A glutamine on one helix of the YqcC-like domain-containing protein from Pseudomonadaceae lay at the heart of the site, hydrogen-bonded to the backbone of a nanobody at three positions. Around it were nonpolar helix side chains and proline-bearing loops.

Target sequence: MSGSAALAAALQDLEGELRRWGLWSLESPSAEQLASQLPFCADTLAFEQWLQWVFIPQVEQLLATGAPLPGPCALRPMGEQAFVHLGRRQVDLLAVLARIDRHASTLVD

Starting nanobody: QWQLVESGGGLVQAGGSLRLSCTASGFLLSAYIVGWYRQTAGNEREWVALILINGTEKYADSVKGRFTISRDNAKNTVYLQMNSLKPEDTAVYYCTAKLLLGGPGSIEYWGQGTPVTVSS

Here is the predicted structure of the unmutated complex.
Amino acid sequence: MSGSAALAAALQDLEGELRRWGLWSLESPSAEQLASQLPFCADTLAFEQWLQWVFIPQVEQLLATGAPLPGPCALRPMGEQAFVHLGRRQVDLLAVLARIDRHASTLVD
Amino acid sequence: QWQLVESGGGLVQAGGSLRLSCTASGFLLSAYIVGWYRQTAGNEREWVALILINGTEKYADSVKGRFTISRDNAKNTVYLQMNSLKPEDTAVYYCTAKLLLGGPGSIEYWGQGTPVTVSS
């Protein structure tokens, strides 16, 4: 499996895990939330909102066009902070984030 | 090298229309969240409109119903159609493109700005 295919599969698994734990929303964030000047929209978005509405679509589009990633991701550490409320149930979710970080690093230009 | 270039600004009478363009070179804009900001003299930049990868559009209350953002991926361009312009819309308009990856690979590009003057 190519690095691109492995990353695409990990993104699908991330959506699956977010849905499994009720973290996937049908309603997009507000305009004010999306206009944040901070990294990850950390002052306005929950991490799972950022994953759903910003991160996943962006990386899927990069893969679809064949564009390289301009640098690495660091999703696992963010998830460790954001998903502490899930307790031990966060294990599968964090594992998927780590897979994304790993595969993305192999596709950096 | 990358470039993000705005165009379409100018002088227009109140009630008129302008269409701003934001064209990227050196990268594919289709993978970026694109926004328009504006700045009047002596003030901080204010957000005007955003378009997400999936096409969801968001607008500031002050422009809702008058401005429309759109994306043409084939031309690597995002537009801001500005209708029913008011003197308070006078500003320098900036295009931004954000690629948010959760690490050092995150990128935020800004254009140089295009001035818009709406006369009463």

All structures and changes in binding described here were computed, not measured. Each step was compared with the reference, the best design up to that point.

## Step 1: Lys58 and Gly102

Binder lysine 58 was changed to leucine, and glycine 102 to phenylalanine. Lys58, in CDR2, had hydrogen-bonded to target Ser28 and the Pro29 backbone, while Gly102, in CDR3, had made a backbone hydrogen bond with target Ala74.

Predicted affinity fell, and no reliable pose emerged. Leucine cannot make lysine's side-chain hydrogen bonds, and phenylalanine restricts a backbone more than glycine does, so either could have been responsible.

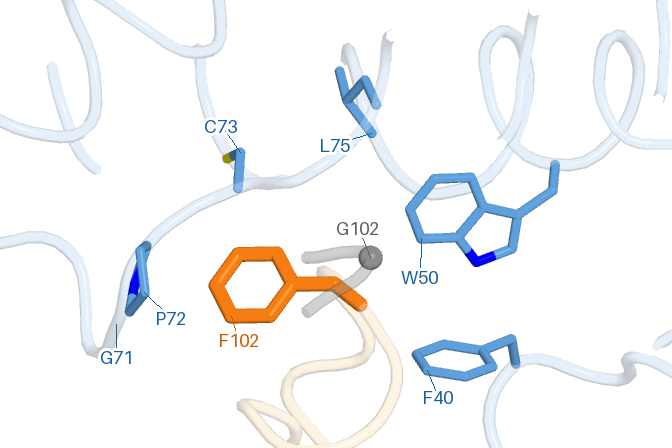
Glycine 102 to phenylalanine, with the old residue in gray, the new in orange, and target residues including Phe40, Trp50 and Pro72 in blue. Each close-up shows one of several predicted models, with close polar atoms joined by dashes; the text counts only contacts that most of the models share.

## Step 2: Leu100

In CDR3, leucine 100 was mutated to valine. The leucine had rested against target Trp50 and Val54, with its backbone bonded to target Gln58.

The variant came out behind in the prediction, and its placement was uncertain. Valine is shorter and branches closer to the backbone, so it probably reached this nonpolar surface less well.

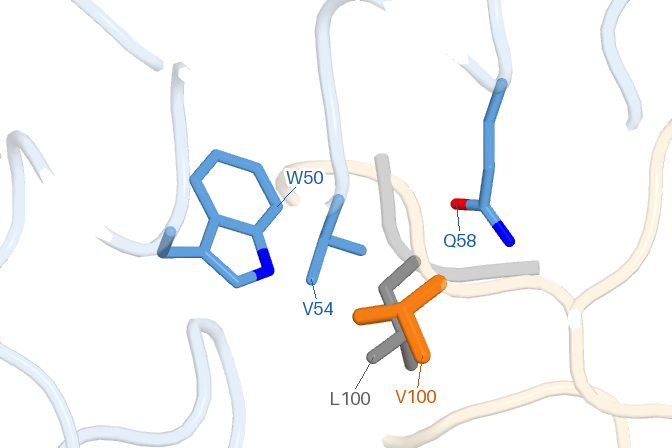
Leucine 100 to valine, beside target Trp50, Val54 and Gln58.

## Step 3: Ile33 and Leu99

This step changed binder isoleucine 33 to leucine and leucine 99 to serine. Ile33, in CDR1, had touched target Val54 and Gln58, and Leu99, in CDR3, had lain against target Gln58, Leu62 and Pro70.

Predicted binding was greatly reduced, leaving no dependable pose. A small polar serine would plausibly leave the Leu62 and Pro70 patch uncovered, although its effect could not be separated from that of Leu33.

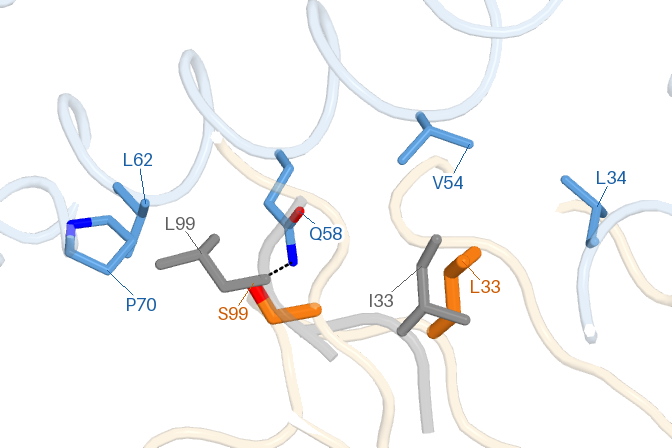
Leucine 99 to serine and isoleucine 33 to leucine, with target Val54, Gln58, Leu62 and Pro70.

## Step 4: Gly103

Glycine 103, a CDR3 residue that had only grazed target Pro72, was mutated to isoleucine.

Predicted affinity rose sharply, and the variant became the reference. Ile103 packed against target Pro39. Binder Leu52 also gained contact with target Trp53, binder Leu101 reached target Val59, and the binder's Leu100 backbone bonded to target Trp50, while binder Ser30 and Ile33 lost packing. The benefit may have come both from added nonpolar contact and from a resettling of the loops.

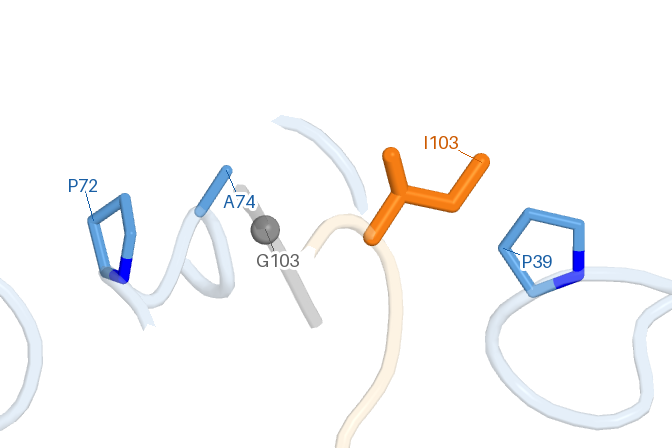
Glycine 103 to isoleucine, near target Pro39, Pro72 and Ala74.

## Step 5: Leu28 and Ile53

Two binder mutations came together, leucine 28 to phenylalanine in CDR1 and isoleucine 53 to valine in CDR2. Leu28 had touched target Thr65, and Ile53 had touched target Pro57 and Gln58.

The pair came out ahead in the prediction, and both were carried forward. Phe28 stayed on Thr65, while Val53 met target Pro57 and Gln61. A broader ring at the helix end or a smaller side chain along its face might have helped, but neither was tested alone.

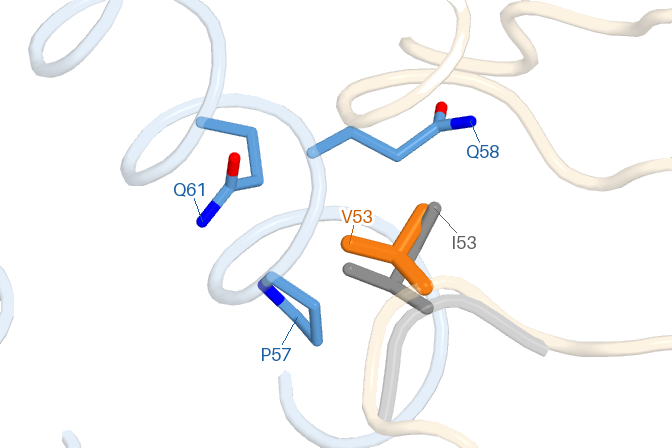
Isoleucine 53 to valine, beside target Pro57, Gln58 and Gln61.

## Step 6: Asn54

In CDR2, asparagine 54 was changed to arginine. The asparagine had made only glancing contact with target Trp53 and Pro57.

Predicted binding improved, and Arg54 joined the reference. It formed salt bridges with target Glu15 and Glu60 and lay against Pro57. Its length and positive charge probably let it engage an acidic pair beyond the reach of a short, neutral asparagine.

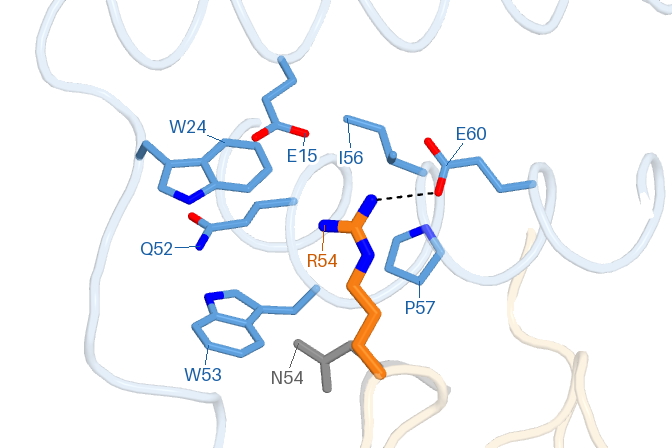
Asparagine 54 to arginine, with target Glu15, Trp53, Pro57 and Glu60.

## Step 7: Val53

Binder valine 53, which had rested on target Pro57, was mutated to phenylalanine.

Predicted affinity fell steeply. The ring touched target Pro57, Gln58 and Gln61, but binder Arg54 lost its packing on Pro57, and binder Leu52 shifted from target Trp53 to Leu34. The extra bulk seemed to win contacts at its neighbors' expense.

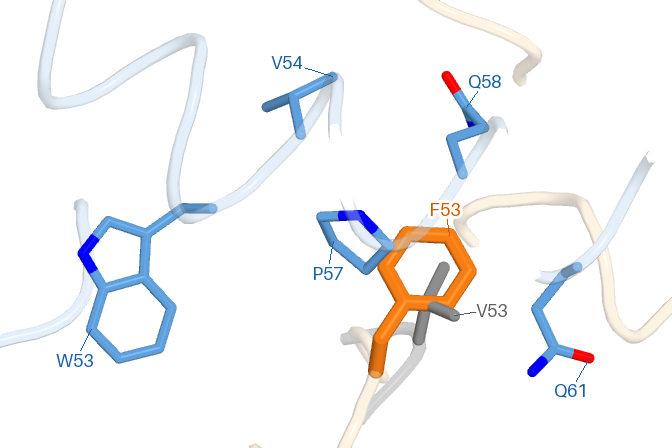
Valine 53 to phenylalanine, among target Trp53, Pro57, Gln58 and Gln61.

## Step 8: Ala31 and Leu99

Binder alanine 31 was changed to tyrosine, and leucine 99 to threonine. The alanine, in CDR1, had sat against target Gln61 and Leu62 with its backbone bonded to Gln58. The leucine had covered target Gln58, Leu62 and Pro70.

This variant came out far behind in the prediction and could not be placed with confidence. Crowding at position 31 and lost nonpolar contact at position 99 were both possible causes.

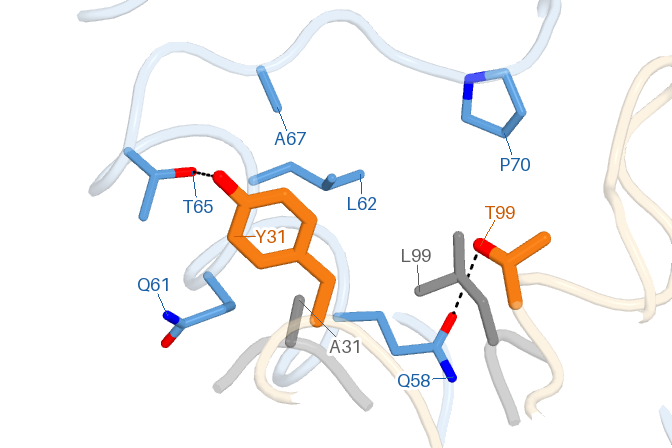
Alanine 31 to tyrosine and leucine 99 to threonine, with target Gln58, Gln61, Leu62 and Pro70.

## Step 9: Tyr32 and Lys98

The mutations were tyrosine 32 to valine in CDR1 and lysine 98 to aspartate in CDR3. Tyr32 had only brushed target Gln58, to which the Lys98 backbone had hydrogen-bonded.

Predicted binding was much reduced, with no trustworthy pose. Aspartate retains the same backbone groups, so any harm from it was probably indirect, through charge or loop shape. Losing the aromatic ring may also have mattered.

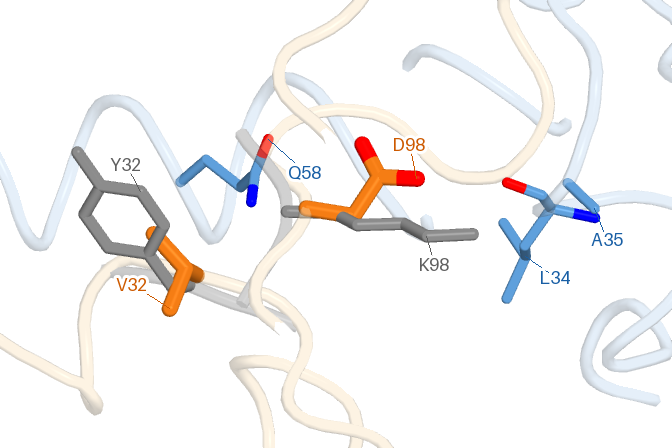
Lysine 98 to aspartate and tyrosine 32 to valine, overlaid on the reference pose near target Leu34, Ala35 and Gln58.

## Step 10: Tyr32

Binder tyrosine 32, at the fringe of target Gln58, was next changed to arginine on its own.

A large fall in predicted affinity followed. Arginine touched Gln58 just as lightly, so the contacts did not explain the result. The tyrosine may have supported the binder's own loop structure.

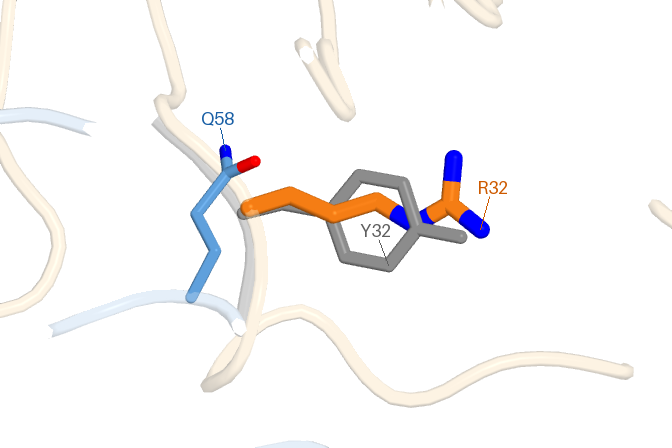
Tyrosine 32 to arginine, beside target Gln58.

## Step 11: Leu99

Binder leucine 99, seated on target Gln58, Leu62 and Pro70, was mutated to phenylalanine.

The prediction put this variant behind the reference. Phe99 kept the same partners, and binder Leu100 gained contact with target Val54, so no lost contact accounted for the decline. Leucine's branched shape perhaps fitted the patch better than a flat ring.

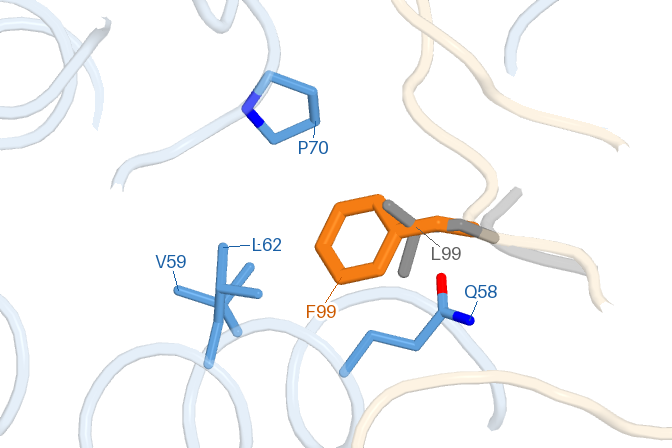
Leucine 99 to phenylalanine, with target Gln58, Val59, Leu62 and Pro70.

## Step 12: Ile33 and Leu101

Binder isoleucine 33 was changed to tyrosine, and leucine 101 to phenylalanine. Ile33 by now scarcely reached target Leu34, Val54 and Gln58, whereas Leu101, in CDR3, had packed against target Phe55, Val59 and Pro70.

Predicted affinity dropped markedly. Tyr33 pressed against all three of its neighbors and hydrogen-bonded to the target Trp53 backbone, while Phe101 lost Val59. Either ring may have been too bulky to sit comfortably, despite the added contacts.

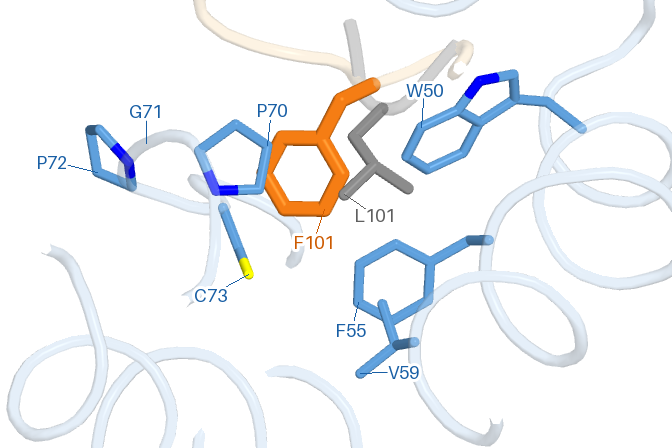
Leucine 101 to phenylalanine, near target Trp50, Phe55, Val59 and Pro70.

## Step 13: Val53 and Leu99

This step combined binder valine 53 to phenylalanine with leucine 99 to glutamate. The valine had touched target Pro57, and the leucine target Gln58, Leu62 and Pro70.

Predicted binding was severely reduced, and the pose was unresolved. Phe53 had already been costly alone in step 7, and a charge on the largely nonpolar patch may have added a penalty.

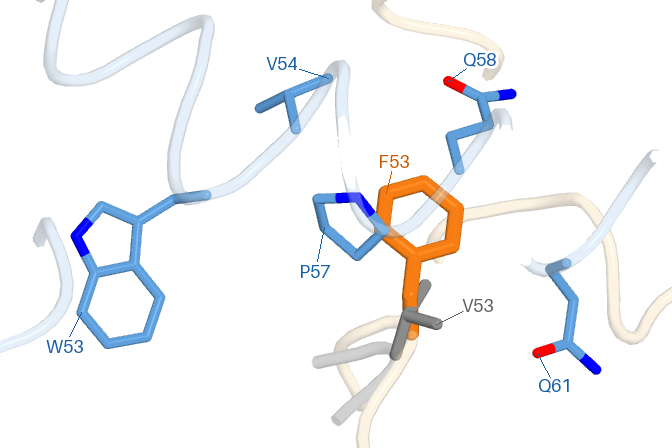
Valine 53 to phenylalanine, with target Trp53, Val54, Pro57, Gln58 and Gln61.

## Step 14: Ala31

Binder alanine 31 was mutated to tyrosine alone. Its methyl group had faced target Gln61 and Leu62, and its backbone had bonded to Gln58.

The variant finished far behind in the prediction. Tyr31 kept those contacts and reached target Thr65 and Ala67, but binder Ser30 lost its hydrogen bond to Gln61, and binder Leu99 came off Leu62. Alanine's small size probably allowed these neighbors to approach the helix.

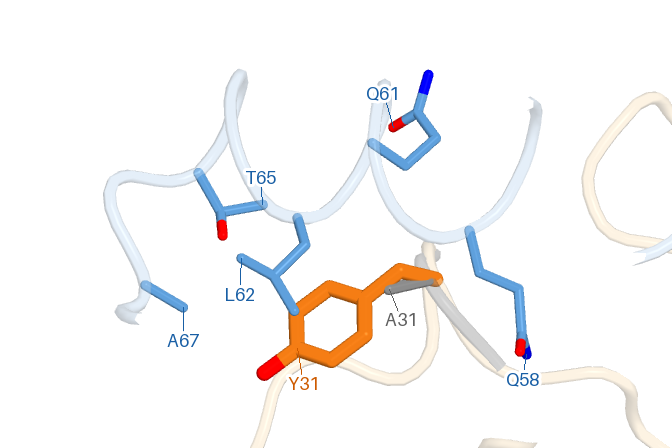
Alanine 31 to tyrosine, beside target Gln58, Gln61, Leu62, Thr65 and Ala67.

## Step 15: Lys98 and Leu99

In CDR3, lysine 98 was changed to phenylalanine, and leucine 99 to tyrosine. Both had contacted target Gln58, and the leucine had also covered target Leu62 and Pro70.

Predicted affinity fell a long way, and no convincing pose was found. Adjacent rings could have distorted the loop where it met Gln58, though their separate effects were unknown.

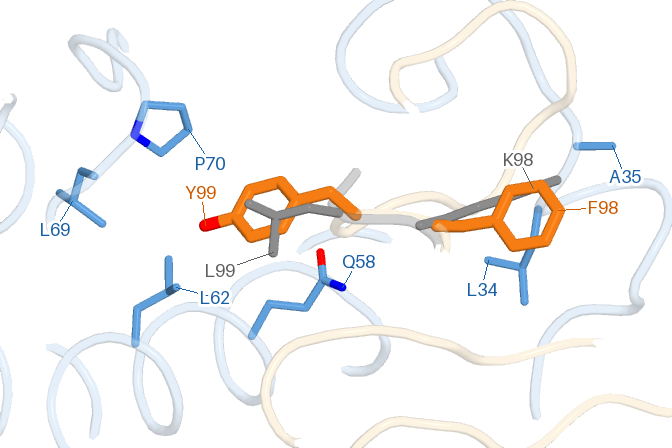
Leucine 99 to tyrosine and lysine 98 to phenylalanine, overlaid on the reference pose near target Leu34, Gln58, Leu62 and Pro70.

## Step 16: Ser30 and Tyr32

In CDR1, serine 30 was mutated to asparagine, and tyrosine 32 to proline. Ser30 had hydrogen-bonded to target Gln61, and Tyr32 had lightly touched target Gln58.

Predicted binding was strongly reduced, and the binder's position was uncertain. Proline may have bent the backbone beside binder Ala31, or the longer asparagine may have missed Gln61.

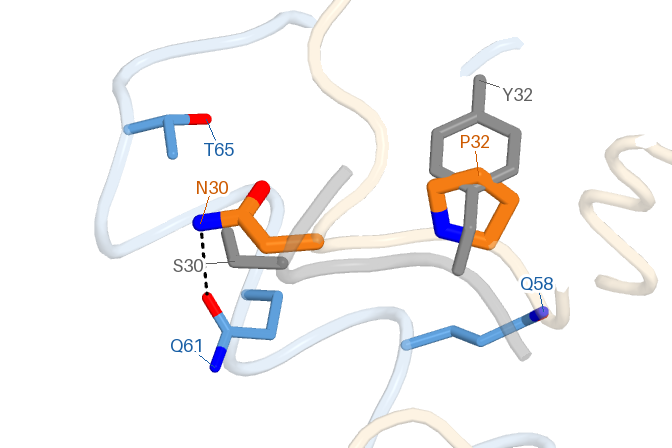
Serine 30 to asparagine and tyrosine 32 to proline, with target Gln58, Gln61 and Thr65.

## What the predictions favored

The best design was the reference from step 6, which carried Phe28, Val53, Arg54 and Ile103. It came out far ahead of the start in the prediction, with a confidently modelled interface.

Final nanobody: QWQLVESGGGLVQAGGSLRLSCTASGFFLSAYIVGWYRQTAGNEREWVALILVRGTEKYADSVKGRFTISRDNAKNTVYLQMNSLKPEDTAVYYCTAKLLLGIPGSIEYWGQGTPVTVSS

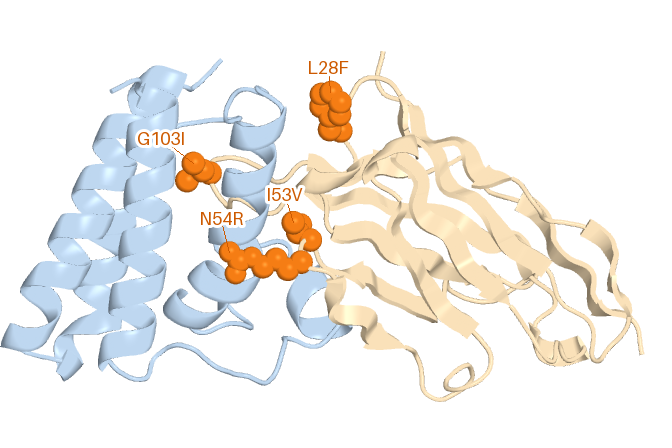
The final complex, with the target in pale blue, the binder in pale orange and the side chains that differ from the start as orange spheres.

The predictions favored a binder that held target Gln58 through the backbones of Ala31, Lys98 and Leu100, and covered the nearby nonpolar surface with leucines at positions 99 to 101. They preferred isoleucine to glycine at binder position 103, although its contact with target Pro39 did not persist in the final model, and a long, positive side chain at position 54, facing target Glu15 and Glu60. Binder Ser30 and Lys58 supplied further hydrogen bonds, and Phe28 covered target Thr65.

Against the central helix, the predictions favored small side chains at binder positions 31 and 53. The single mutations argued against aromatic rings at 31, 53 or 99, against shortening Leu100, and against exchanging Tyr32 for arginine, however little it touched the target. Above all, added bulk was disfavored where it cost neighboring residues their contacts.